Design review of a minibinder against a Paenibacillus nucleotidyltransferase

Target sequence: MDARLDLDIAVDEIEKAVSPDLLLLFGSAAAGRMRADSDIDLAYYGGKPLSAYERFLLAQKLAGRLGREVDLVDLKEASTVMQMQILSEGHTLRCKDEDLDLRLRTQVYKMYAKLNEERSPVLRSIRERGSIYEA

Starting binder: NDDDDDDDDDDDSKKKKRAAKRKRRKELLKIVKVDLKIAKEEYDDLKEKAEDPDEEFDEEDSEELKFLEFQINFMEKFIPILERHQ

Backbone model:
Amino acid sequence: MDARLDLDIAVDEIEKAVSPDLLLLFGSAAAGRMRADSDIDLAYYGGKPLSAYERFLLAQKLAGRLGREVDLVDLKEASTVMQMQILSEGHTLRCKDEDLDLRLRTQVYKMYAKLNEERSPVLRSIRERGSIYEA
Amino acid sequence: NDDDDDDDDDDDSKKKKRAAKRKRRKELLKIVKVDLKIAKEEYDDLKEKAEDPDEEFDEEDSEELKFLEFQINFMEKFIPILERHQ
Repeated sequence: MDARLDLDIAVDEIEKAVSPDLLLLFGSAAAGRMRADSDIDLAYYGGKPLSAYERFLLAQKLAGRLGREVDLVDLKEASTVMQMQILSEGHTLRCKDEDLDLRLRTQVYKMYAKLNEERSPVLRSIRERGSIYEA
Repeated sequence: NDDDDDDDDDDDSKKKKRAAKRKRRKELLKIVKVDLKIAKEEYDDLKEKAEDPDEEFDEEDSEELKFLEFQINFMEKFIPILERHQ
């Protein structure tokens, strides 16, 4: 099984259907655990918006052509935590605009920093108390 | 002089926009490097807690450690992208 050929097929099909600005591989395949029967997890950003049904059909078409289950994520619909995870672990398969990629990562970084402050108030409070007058 | 100045101002306006973008990216790069250092210190502290047999390490701690790993990985990939666009 040629994993590179499988990914080339996926890139071509997603380009036809969506023409995204950014396409990434994530999950176990990106972590180097690709097997012949491994799922393929793909994420994209930008291009033509797809309904959930259209995305399901595209994922099924890819699965049929590749002989593997395919999960397809629209990064515009993913949570900020999921966007951060995918961008941190993912391998870029297609990037049409490096400036857009930089802007996306900048936006995700800023949004994630706000969520991190909300998520871990105890750790921030401890750090602030160690340097100041008790709040 | 205004018509010729308008053409020169358009070229200068494009140069100023590019310079401002580089300056913003340079400032962002400084911020991300500081945040990465802080995140690594927090990761090391929490990792020491995980390895201390006298400390309890619960599910919230485990989730926070994983969250810090993703933050660190994100920032480590982001920094060279920012540097390339300087």

The target is a polymerase beta nucleotidyltransferase domain-containing protein. The site is mostly helical and runs from about Met84 to Arg129, mixing nonpolar and aromatic side chains (Met84, Leu102, Tyr109, Tyr112) with charged ones (Asp99, Arg105, Arg119). The 86-residue binder meets it with two helices. All structures and binding outcomes here are computed predictions, and none has been measured. Each round mutates the best binder so far, called the reference.

Round 1. Leu28Phe + Phe78Glu + Ile81Phe changes both helices. Leu28 rests on target Thr106 and Tyr109, Phe78 on those plus Leu102 and Arg105, and Ile81 on Leu102 and Arg105. With these mutations in place, predicted binding falls sharply, and the model finds no reliable binding mode. Burying a charge at 78 is a plausible cause, though the added rings could also crowd the interface.

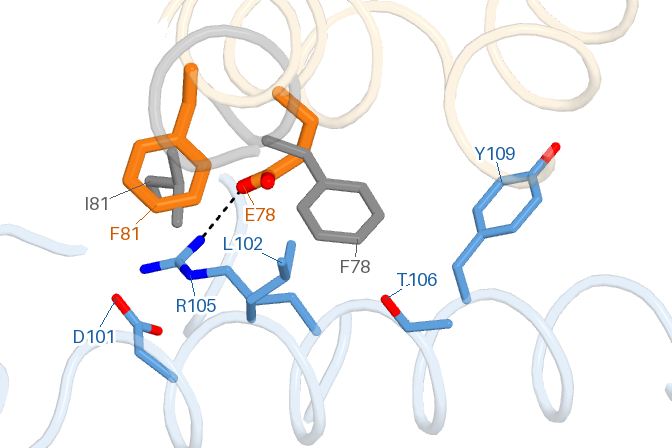
Phe78Glu and Ile81Phe near target Leu102, Arg105, Thr106 and Tyr109, with old side chains gray, new ones orange and target residues blue. Dashes in these pictures mark polar contacts in a single prediction; the description keeps to bonds found in a majority of the models.

Round 2. Glu63Gln removes a charge from a helix 2 residue with no persistent target contact. Predicted affinity is roughly maintained, and the reference stays. Gln63 finds no steady partner either, which probably explains the indifference.

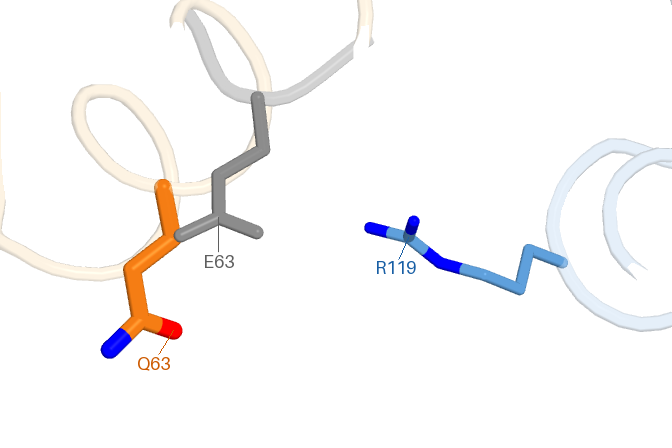
Glu63Gln beside target Arg119.

Round 3. Phe78Ile replaces the ring lying against target Leu102, Arg105, Thr106 and Tyr109. The variant's modelled affinity is far lower than the reference's, and its placement becomes uncertain. Hydrophobicity alone is apparently not enough here: isoleucine branches close to the backbone and may fit this surface poorly.

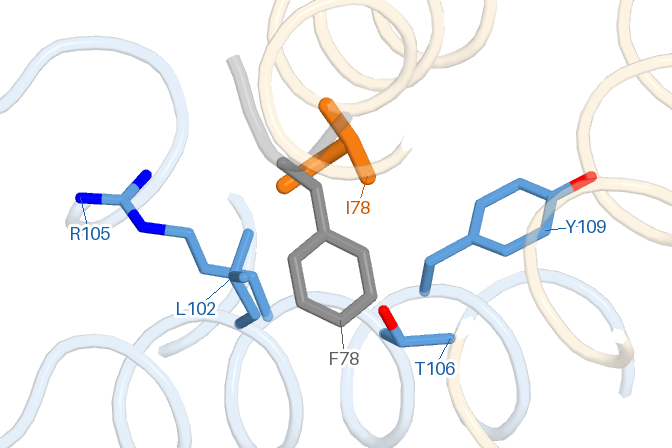
Phe78Ile among target Leu102, Arg105, Thr106 and Tyr109.

Round 4. Gln71Phe alters a helix 2 residue that leans on target Tyr112. The prediction places it above the reference, and it becomes the new reference. Phe71 keeps Tyr112 and adds Tyr109 and Leu123. An aromatic ring likely suits these largely nonpolar neighbors better than an amide does.

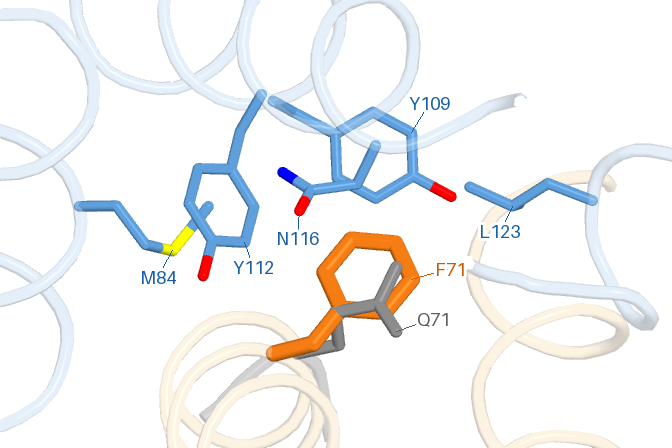
Gln71Phe with target Tyr109, Tyr112 and Leu123.

Round 5. Ala39Gln + Met75Tyr + His85Tyr enlarges three binder residues. Ala39 grazes target Val122, Met75 lies on Tyr109, and His85 meets Glu98 and Leu102. With these in place, computed binding falls steeply and no dependable complex emerges. Crowding is possible, but no one mutation can be blamed.

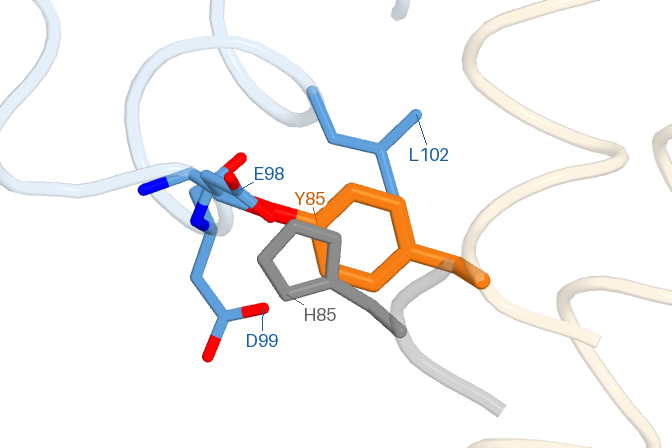
His85Tyr near target Glu98, Asp99 and Leu102.

Round 6. Glu63Gln + Phe70Ser + Phe78Gln puts neutral polar side chains along helix 2. In the current reference, Glu63 forms a salt bridge with target Arg119, Phe70 touches Gln85 and makes a backbone hydrogen bond with Ser88, and Phe78 covers Leu102, Arg105, Thr106 and Tyr109. Predicted affinity decreases greatly, leaving no trustworthy pose. Since Glu63Gln was tolerated earlier, losing the rings is the likelier cause.

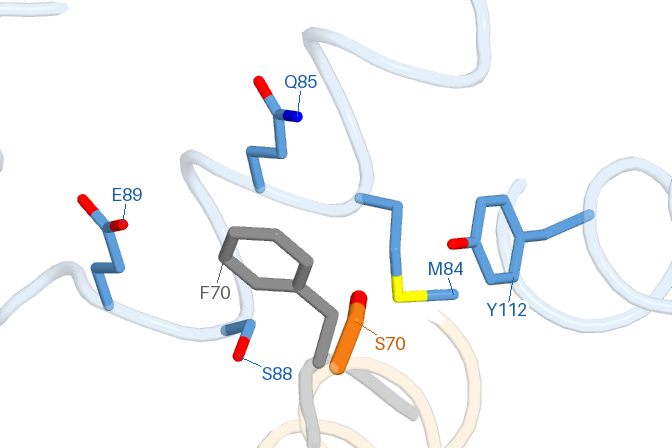
Phe70Ser, laid onto the earlier design's pose, near target Met84, Gln85 and Ser88.

Round 7. Leu28Met changes the helix 1 residue seated on target Thr106 and Tyr109. The variant's expected affinity is lower, so the reference stands. Met28 keeps Tyr109 but loses Thr106, suggesting that branched leucine spans the pair better than a slender, flexible chain.

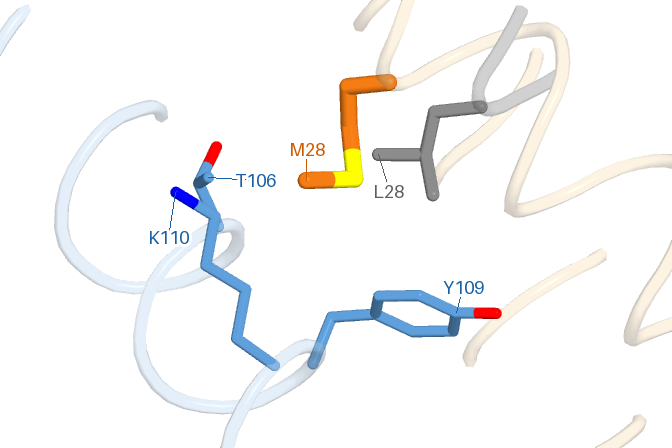
Leu28Met beside target Thr106 and Tyr109.

Round 8. His85Met alters the end of helix 2, which touches target Glu98 and Leu102. The prediction places it about level with the reference, and it is not kept. Met85 retains both neighbors and adds Asp99, but a nonpolar chain probably gains little against an acidic edge.

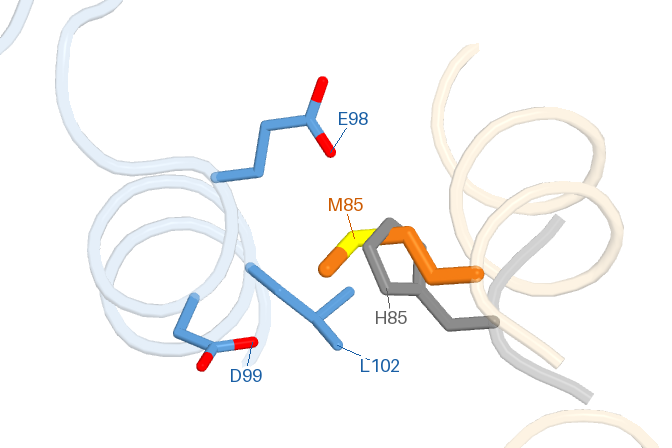
His85Met with target Glu98, Asp99 and Leu102.

Round 9. Phe70Met replaces the ring that touches target Gln85, at a residue with a backbone hydrogen bond to Ser88. With it in place, predicted binding rises, and the mutation is carried forward. Met70 preserves both interactions and also reaches Met84 and Tyr112. Its flexibility may let it settle where the rigid ring cannot.

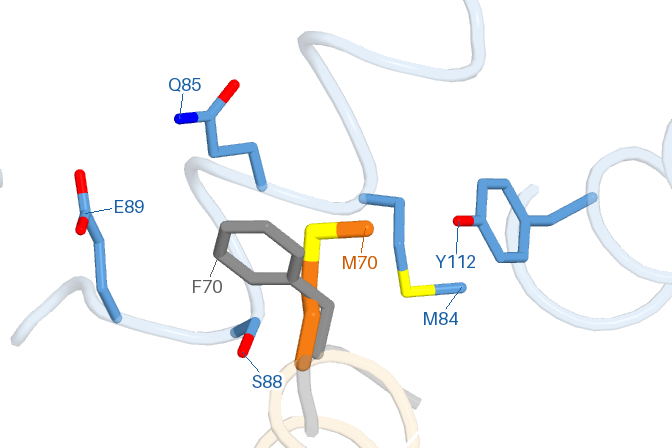
Phe70Met among target Met84, Gln85, Ser88 and Tyr112.

Round 10. Arg25Lys + Lys77Asn + Ile81Phe involves both helices. Arg25 pairs with target Asp99 and touches Leu102, Lys77 hydrogen-bonds to the backbone of Ser88, Glu89 and Gly90, and Ile81 rests on Leu102 and Arg105. Computed affinity is about maintained, and the reference is unchanged. Lys25 loses the salt bridge and Asn77 bonds only to Ser88. Meanwhile Phe81 adds Asp101, and binder Phe67, Phe71 and Asn73 make new contacts, so gains may offset losses. Phenylalanine at 81 can evidently be accommodated.

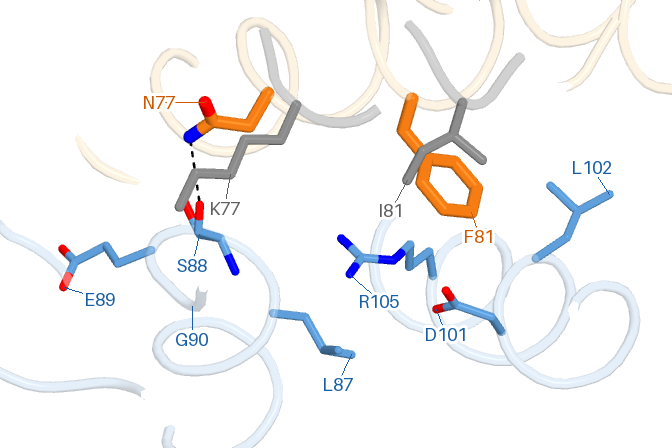
Lys77Asn and Ile81Phe near target Ser88, Glu89, Gly90, Asp101, Leu102 and Arg105.

Round 11. Asp35Asn + Ile81Leu makes two conservative changes. Asp35, in helix 1, hydrogen-bonds to target Tyr109, while Ile81 contacts Leu102 and Arg105. The variant's predicted affinity is higher, and it becomes the reference. Asn35 keeps the hydrogen bond and adds packing on Ile126. Leu81 holds Leu102 and trades Arg105 for Glu98 and Asp101. Binder Arg84 gains a salt bridge to target Glu98, while binder Glu64 swaps its bridge with Arg119 for a hydrogen bond to Ser120. A neutral amide may sit better beside Ile126, and leucine favors helices, but the credit cannot be divided.

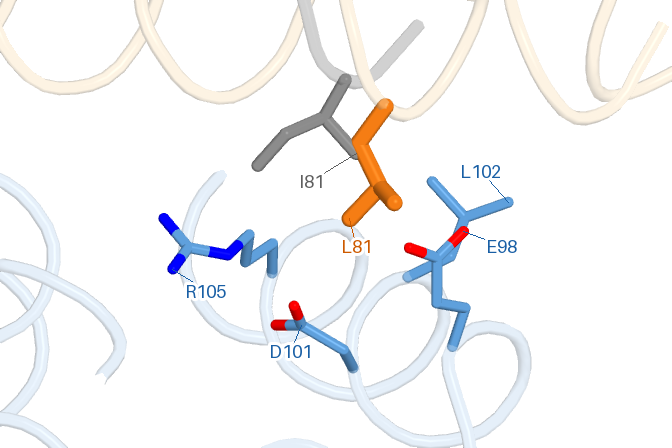
Ile81Leu with target Glu98, Asp101, Leu102 and Arg105.

Round 12. Leu46Met + Lys66Phe + Phe78Leu changes two residues without steady target contacts, along with the ring on target Leu102, Arg105, Thr106 and Tyr109. The prediction places it roughly level with the reference, which is retained. Leu78 keeps only Tyr109, Phe66 brushes Gln85, and Met46 stays clear. Leucine may fit where isoleucine does not, or new contacts from binder Ile38 and Phe71 may compensate. The contacts alone do not settle it.

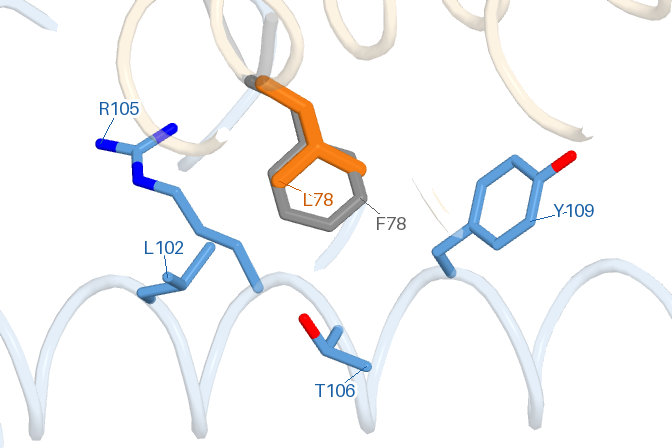
Phe78Leu among target Leu102, Arg105, Thr106 and Tyr109.

Round 13. Asn73Tyr enlarges a helix 2 residue resting on target Ser88. With it in place, modelled binding falls a long way. Tyr73 touches Ser88 and Glu89, but binder Lys77 loses its hydrogen bonds to their backbone, and Met70 loses its bond to Ser88. The bulky ring probably disturbs this polar network, at a cost the added packing cannot repay.

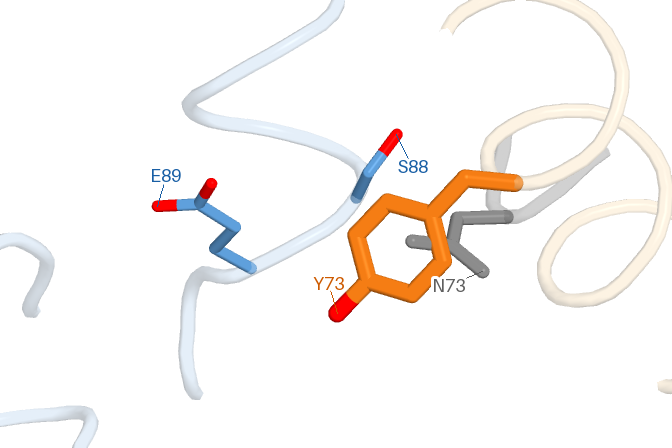
Asn73Tyr beside target Ser88 and Glu89.

Round 14. Phe74Met + Lys77Arg + Leu81Phe runs along one face of helix 2. Phe74 nestles among target Met84, Leu87, Ser88, Arg105, Val108 and Tyr109. Lys77 bonds to the backbone from Ser88 to Gly90, and Leu81 meets Glu98, Asp101 and Leu102. Predicted affinity decreases severely, and the binder can no longer be placed with confidence. Losing the well-enclosed Phe74 ring is the leading suspect, although Arg77 may contribute.

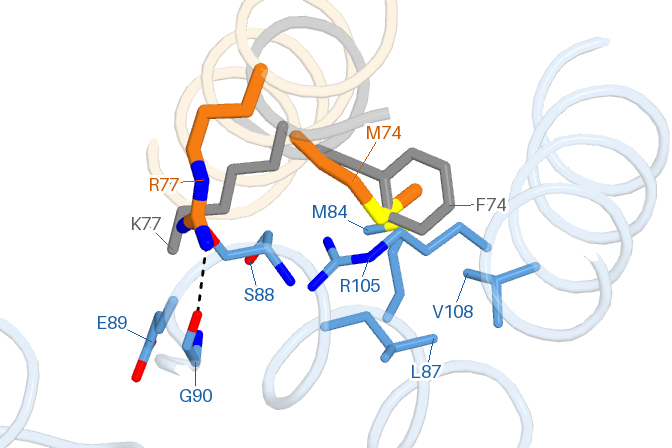
Phe74Met and Lys77Arg near target Met84, Leu87, Ser88, Gly90, Arg105 and Val108.

Round 15. Ile31Trp + Glu63Gln + Lys77Tyr spans both helices. Ile31 lightly touches target Tyr109, Glu134 and Ala135, Glu63 pairs with Arg119, and Lys77 holds the backbone from Ser88 to Gly90. The variant's computed affinity is lower, and it is set aside. Trp31 and Gln63 make no lasting contact, while Tyr77 instead hydrogen-bonds to Thr92 and Asp101 and lies on Arg105. Binder Met70 loses its bond to Ser88, and Phe74 loses Val108. The new interactions seem not to make up for those surrendered, though no single mutation is isolated.

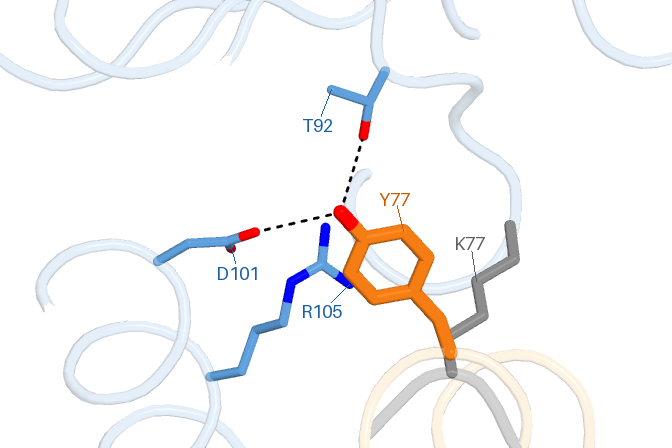
Lys77Tyr, with the old binder laid onto the new pose, near target Thr92, Asp101 and Arg105.

Round 16. Glu41Ala + Glu48Ala + Phe67Leu removes two helix 1 charges that have no steady target partner, plus a ring lying on target Tyr112, Asn116, Ser120 and Leu123. The prediction places it above the reference, and it is kept. Leu67 packs against Asn116 and Arg119 and makes a backbone hydrogen bond with Tyr112, while binder Phe71 gains Met84, Tyr112 and Ile126. The smaller leucine may give Phe71 room to seat. The alanines stay off the target, but could help by stabilizing their helix or reducing the binder's negative charge.

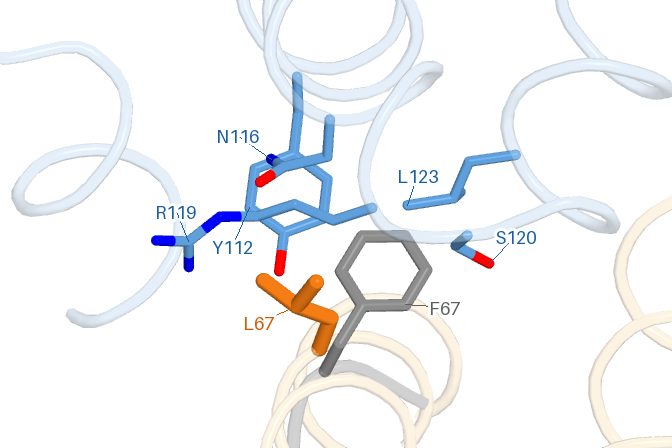
Phe67Leu with target Tyr112, Asn116, Arg119, Ser120 and Leu123.

The round 16 design is the best overall, with a confidently modelled interface and far better predicted binding than the start. It carries Asp35Asn + Glu41Ala + Glu48Ala + Phe67Leu + Phe70Met + Gln71Phe + Ile81Leu.

Final binder: NDDDDDDDDDDDSKKKKRAAKRKRRKELLKIVKVNLKIAKAEYDDLKAKAEDPDEEFDEEDSEELKLLEMFINFMEKFIPLLERHQ

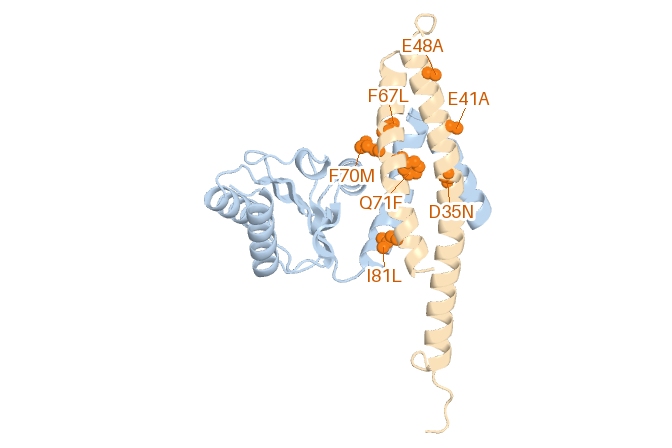
The final complex, with the target pale blue, the binder pale orange and side chains that differ from the start as orange spheres.

The predictions favor a nonpolar core built around target Tyr109. Binder Phe71 bridges it to Tyr112 and Leu123, Phe74 fills the space by Met84, Leu87 and Val108, and Phe78 covers Leu102 and Thr106. The gain from phenylalanine at 71 is shown directly, while the need for it at 74 is inferred, and leucine can stand in at 78 in one combination. Around this core, the predictions prefer leucine at 28 and flexible methionine at 70. Asparagine at 35 and leucines at 67 and 81 are supported only alongside other mutations.

At the rim, the favored design keeps compact Asn73 against target Ser88, with Lys77 bonding to the neighboring backbone, although Asn77 is tolerated in one combination. Binder Arg25 and Glu63 pair with target Asp99 and Arg119, but neither bridge is shown to be essential. The predictions argue against isoleucine at 78, methionine at 28 and tyrosine at 73 and, less directly, against polar side chains at 78 or added bulk at 39, 75 and 85 together.